The target is a PepSY domain-containing protein from Neisseria gonorrhoeae.

Target sequence: KTIKKQKKTPRPTPKKAAWARVGGKITDIDLEHDDGRPHYDVEIVKNGQEYKVVVDARTGRVISSRRDD

Starting nanobody, numbered sequentially along the chain: EVQLVESGGGLVQAGDSLRLSCTASGRLSSTYFIAWFRQAPGKEREFVSVILWSEGTTDYADSVRGRFSISADSAKNTVYLQMNSLKPEDTAVYYCAVANIDNLNDPSDPNAYDHWGQGTQVTVSS

Predicted complex (target, then binder):
């Protein structure tokens, strides 16, 4: 996996949005461009469960969150 | 520069409750975590609880979940830790600490926190 550094963009702040939705420990952040709509995929572990939180890269809003197992 | 002062510690009996306060001097950013850690003699600092200042979202160590509650009063620039059903194993010095979420991934890691209070002693006798 190439180090696609989560860009330290001051706006939006995907870590804050994802943590506010789920909490826990952030284990990965990737910027994705699927379907021409850029978004951050934020992976979180909380209470032994894995979550994926998708944050819109332009607005900073959480698009979705789901448990990954 | 943020300075943190804890208060509310003391000597109590098992089963009692205590409320700790952590008052900040200076500005708390919307992206700050404020956390409680504790350290018993001969042990490393252990995560207790955390709150995201602007959002009020919280998390807890498994050992205190259901017994402890963290909250914030933005008007007083203060975070509280309500500790119910205290046990002798809760005996420790309790510290509050702050960090910016942009600089950490794991709010339970004490090494990620930039500023610490001096601590307040909680002693729970059986």
């Amino acid at each position: 996996k190439t180090i696609k550094k989560q860009k330290k963009t001051p706006r939006p702040t995907p870590k804050k949005a994802a943590w506010a939705r789920v909490g826990g420990k952030i284990t990965d952040i990737d910027l994705e461009h699927d379907d021409g709509r850029p978004h951050y995929d934020v992976e979180i572990v909380k209470n032994g469960q894995e979550y994926k939180v998708v944050v819109d890269a332009r607005t900073g809003r959480v698009i979705s969150s789901r448990r990954d197992d | 520069e943020v300075q943190l002062v804890e208060s509310g510690g003391g000597l109590v009996q098992a089963g009692d409750s205590l409320r700790l306060s952590c008052t900040a001097s200076g500005r708390l950013s919307s992206t700050y975590f404020i956390a409680w850690f504790r350290q018993a003699p001969g042990k490393e600092r252990e995560f207790v609880s955390v709150i995201l200042w602007s959002e009020g979202t919280t998390d807890y160590a498994d050992s205190v979940r259901g017994r402890f509650s963290i909250s914030a009063d933005s008007a007083k620039n203060t975070v509280y830790l309500q500790m119910n059903s205290l046990k002798p194993e809760d005996t420790a010095v309790y510290y509050c600490a702050v960090a910016n979420i942009d600089n950490l991934n794991d709010p339970s890691d004490p090494n990620a926190y930039d500023h610490w209070g001096q601590g307040t002693q909680v002693t729970v006798s059986s």

All structures and binding effects described here are inferred by computation, not measured.

The first variant is S29->F in the nanobody's CDR1, where the serine has no steady contact with the target. The mutation is predicted to be tolerated, with no real gain, so the starting design stays. The phenylalanine finds no partner either, and although binder S54 loses its hydrogen bond to target K16, that seems to cost little.

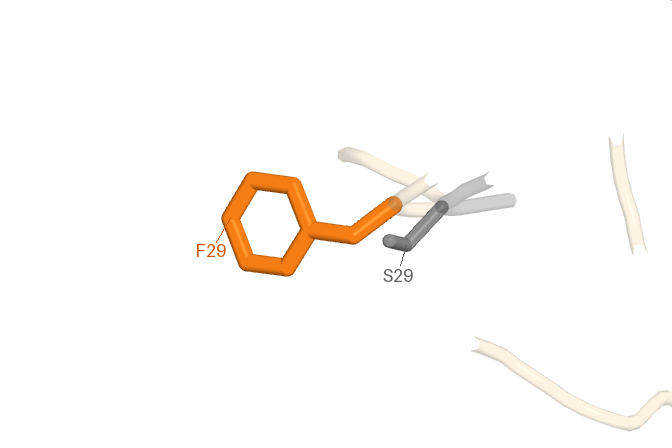
S29->F with no target residue near enough to draw; close-ups show the old side chain in gray, the new one in orange and target residues in blue. In every panel, a dashed line is a polar contact in that particular model; only those that persist from model to model count as bonds in the text.

Next, L52->N in CDR2 is combined with L104->F in CDR3. L52 rests against W19 and A20 in a target helix, while the backbone of L104 hydrogen-bonds to target K15. The modelled interaction gets much weaker, and the pair is dropped. No reliable binding pose emerges. A polar amide may be a poor substitute for leucine on that hydrophobic patch, but the phenylalanine could also be responsible.

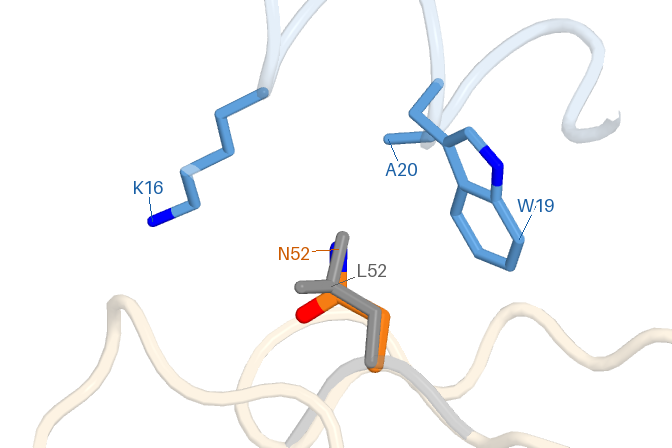
L52->N, with the variant laid onto the earlier design's pose, beside target K16, W19 and A20.

N105->T changes a CDR3 residue that hydrogen-bonds to target K15 and lies against target I26, pairing with it backbone to backbone. This is computed to be unfavorable and is not kept. The variant's placement is uncertain, so its contacts cannot be read. Threonine is shorter and branches close to the backbone, so it may miss K15 or disturb the pairing with the target strand.

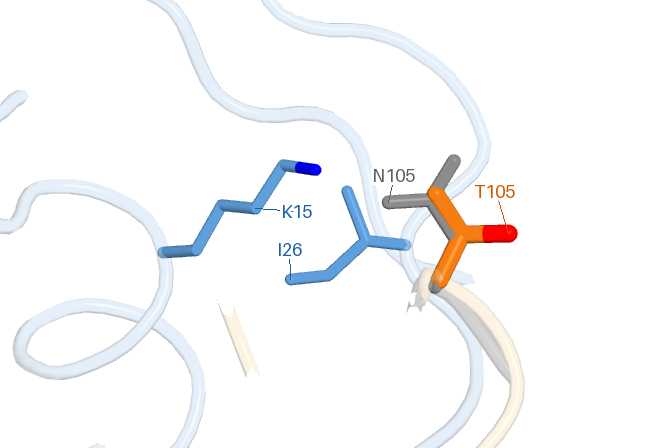
N105->T with target K15 and I26.

In CDR2, T58->E replaces a threonine that only grazes target W19 and K46. The modelled interaction is essentially unchanged, and the threonine stays. Glutamate brushes W19 and forms no salt bridge with K46, suggesting that a nearby lysine is not enough to make an added acid useful.

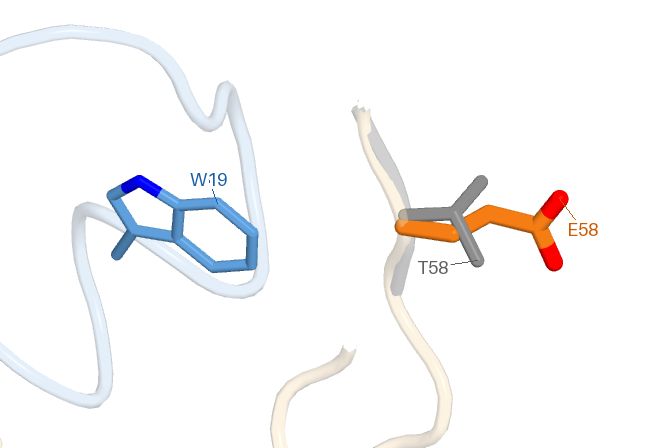
T58->E with target W19.

Another variant pairs L52->F with D106->L, changing the leucine on target W19 and A20 and a CDR3 aspartate that lies along target K25. Together they are predicted to be very damaging, and both are discarded. Again there is no trustworthy pose. The ring might crowd the helix, or the loop might need a negative charge beside K25; this variant cannot separate the two.

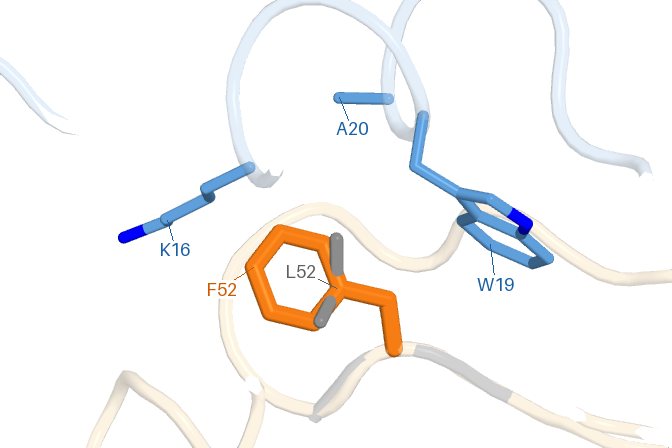
L52->F, with the variant laid onto the earlier design's pose, beside target K16, W19 and A20.

S54->L in CDR2 comes with L104->V in CDR3. The serine hydrogen-bonds to target K16, and the backbone of L104 to target K15. The modelled interaction gets stronger, making this the best design so far, and both mutations carry forward. L54 has no steady target contact and V104 only skims K15. The backbone of binder D102 gains a hydrogen bond to K15, while framework R65 loses one to target N47. These contacts do not clearly explain the gain, and neither mutation can be credited alone.

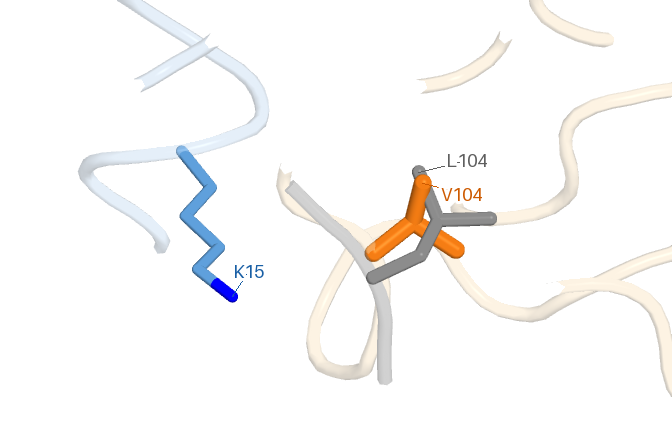
L104->V with target K15.

On that background, D59->G removes a CDR2 side chain that sits against target W19. The change is computed to be unfavorable, so it is set aside. Glycine hardly reaches the tryptophan, and the likely cost is lost packing, perhaps along with a more flexible backbone.

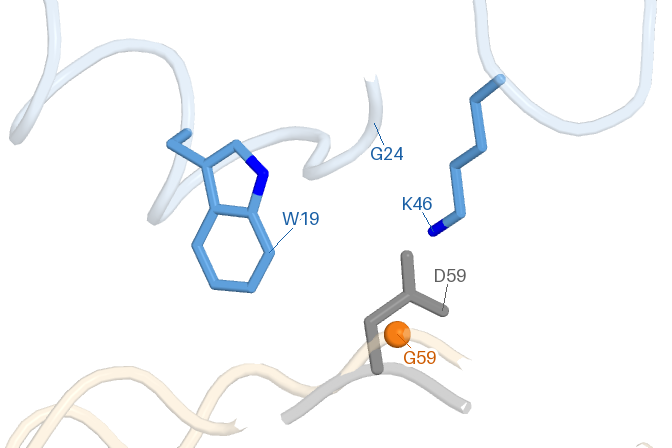
D59->G with target W19, G24 and K46.

At the same position, D59->Y swaps the aspartate on target W19 for an aromatic ring. The modelled interaction gets much stronger, and this becomes the best design so far. Tyrosine keeps the W19 contact and extends over target G23, G24 and K46. Glycines leave their backbone exposed, so a broad, flat ring can probably cover surface that aspartate and glycine cannot. Elsewhere, binder R65 regains its bond to target N47 and binder D102 touches and hydrogen-bonds to target T13, while binder P107 leaves W19.

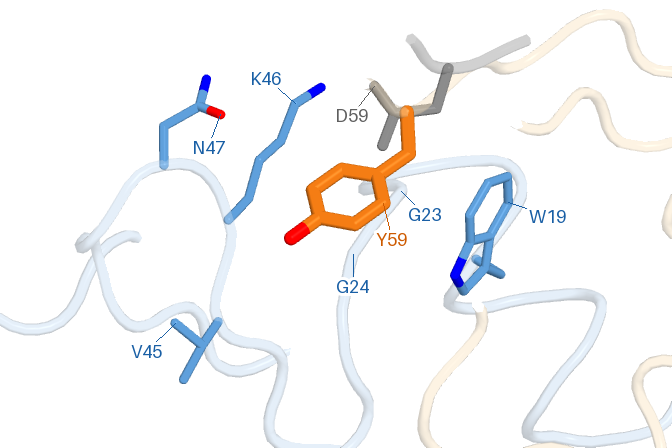
D59->Y with target W19, G23, G24, V45, K46 and N47.

F33->Y adds a hydroxyl to a CDR1 ring that leans on target W19. The prediction is that this is damaging, and it is not adopted. Tyrosine keeps the contact and even hydrogen-bonds to W19. The extra bond may not repay the cost of fitting a larger, more polar group into a snug hydrophobic spot.

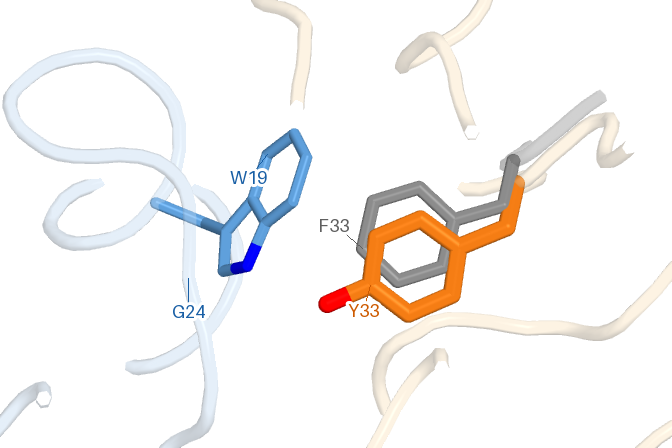
F33->Y with target W19 and G24.

Also in CDR1, T31->D replaces a threonine in only marginal contact with target K16. It is predicted to be tolerated but no more, so the best design so far stands. The aspartate forms a salt bridge with K16, and the backbone of binder S30 bonds to the same lysine, but binder I101 loses contact with target K15. That trade may cancel out, and exposed salt bridges often add little because water competes for both charges.

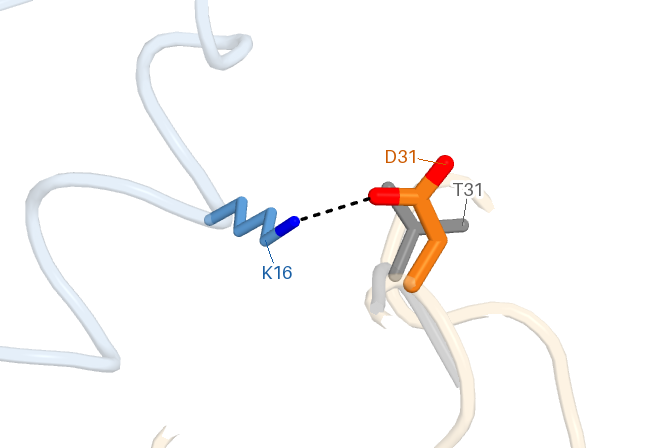
T31->D with target K16.

F33->L puts an aliphatic side chain in place of the ring against target W19. This is computed to be favorable, and L33 joins the best design so far. Leucine still contacts W19; binder P107 now meets target K25, and binder N105 loses its packing against target I26. Since leucine does better than phenylalanine and tyrosine does worse, the site seems to prefer a smaller nonpolar group, perhaps letting the neighboring loop settle differently.

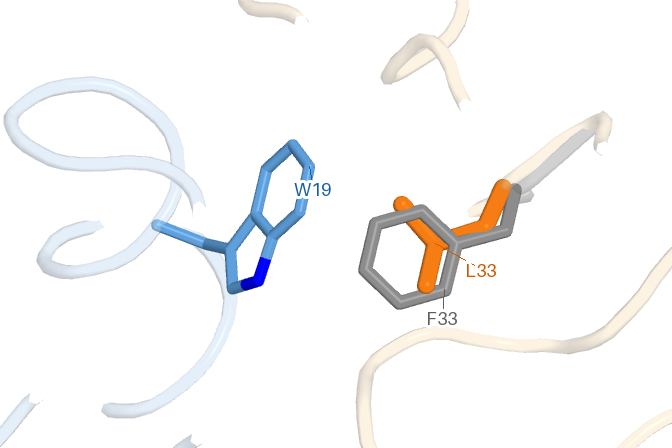
F33->L with target W19.

In the current design, binder D106 both lies along target K25 and forms a salt bridge with it. The next variant is D106->Y. The modelled interaction becomes far weaker, so aspartate is retained. Tyrosine still touches K25, as binder Y59 now does too, but the salt bridge is gone. Packing apparently cannot replace the charge pair here.

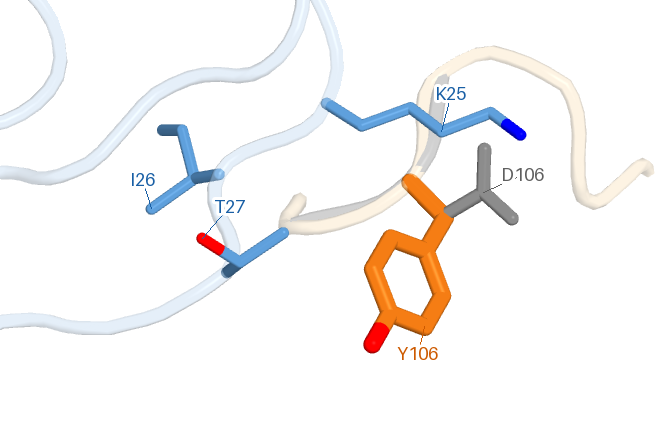
D106->Y with target K25, I26 and T27.

D102->Q alters a CDR3 residue whose backbone hydrogen-bonds to target K15. The computed effect is about neutral, and the mutation is not carried forward. Glutamine preserves that bond and adds contact with target T13. A backbone bond does not require a particular side chain, which probably explains why this acid is replaceable.

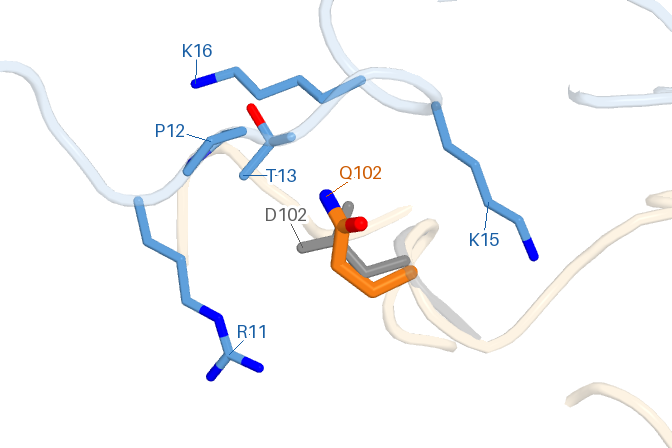
D102->Q with target R11, P12, T13, K15 and K16.

L33->I and I101->V are tried together. L33 contacts target W19, while I101 in CDR3 spans target K15, K16 and W19. The modelled interaction stays about the same, leaving the best design so far in place. I33 only just reaches W19, and V101 keeps K16 and W19 but loses K15. Modest changes among aliphatic side chains appear acceptable, although neither mutation is tested alone.

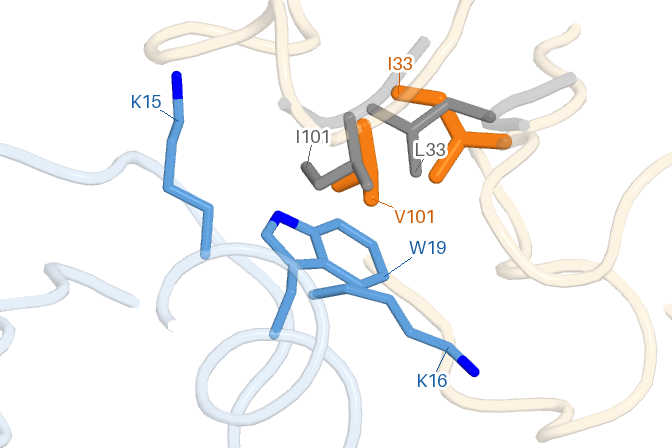
L33->I and I101->V with target K15, K16 and W19.

P107->Q replaces a CDR3 proline nestled against target G24 and K25. This is predicted to be severely damaging, and the proline stays. Glutamine contacts target W19 instead, as does binder V104, and the backbone of binder I101 bonds to target K15. Meanwhile binder V50 loses W19, and binder L52 loses both W19 and A20. Proline's rigidity probably holds CDR3 in a shape that lets CDR2 sit on the helix.

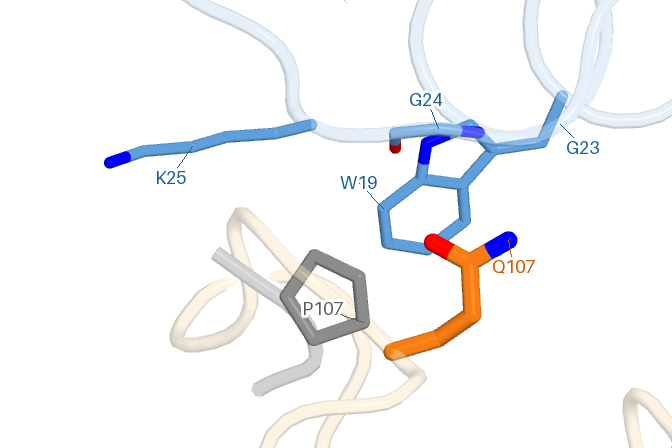
P107->Q with target W19, G23, G24 and K25.

D106->G removes the side chain that lies along target K25 and pairs with its charge. The result is computed to be strongly unfavorable, and it is not kept. Glycine scarcely contacts the lysine. A large replacement and a tiny one both lose the salt bridge and both fare badly, which points to the charge as the likely requirement.

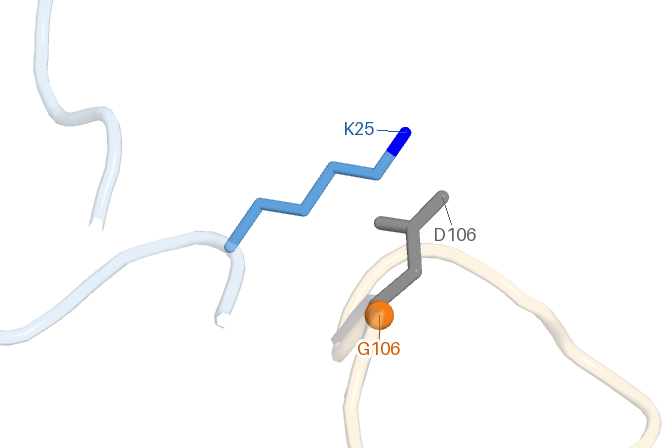
D106->G with target K25.

The best design overall carries F33->L, S54->L, D59->Y and L104->V. Its modelled interaction is much stronger than that of the starting nanobody, and its interface is predicted with confidence.

Final sequence: EVQLVESGGGLVQAGDSLRLSCTASGRLSSTYLIAWFRQAPGKEREFVSVILWLEGTTYYADSVRGRFSISADSAKNTVYLQMNSLKPEDTAVYYCAVANIDNVNDPSDPNAYDHWGQGTQVTVSS

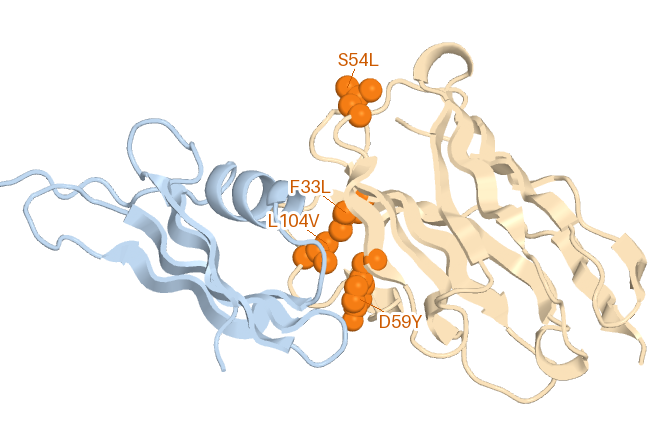
The final complex, with the target in pale blue, the binder in pale orange and side chains that differ from the start as orange spheres.

For this target, the predictions favor a hydrophobic cradle around W19 and A20. Binder L33, V50, L52, T57, Y59 and I101 surround the tryptophan, and T57 also hydrogen-bonds to the backbone of A20. Position 33 does best with a medium aliphatic side chain, whereas 59 benefits from an aromatic ring that reaches target G23, G24 and K46. Leucine is the safer choice at 52, though it is only ever changed alongside another mutation.

Along the target strand, the predictions favor three CDR3 residues: N105, which pairs with target I26 and bonds to target K15; an acidic D106 opposite target K25; and a rigid P107 against target G24 and K25. Backbone bonds from binder 102 and 104 to target K15 add to the interface, as do bonds from binder S30, T58 and R65 to target K16, K46 and N47, respectively.

The changes to avoid, on these predictions, are tyrosine at 33, glycine at 59, threonine at 105, and loss of the acid at 106 or the proline at 107. Added polar contacts are no guarantee of improvement: the new salt bridge from binder 31 brings no computed gain, and the new hydrogen bond from binder 33 comes with a weaker modelled interaction.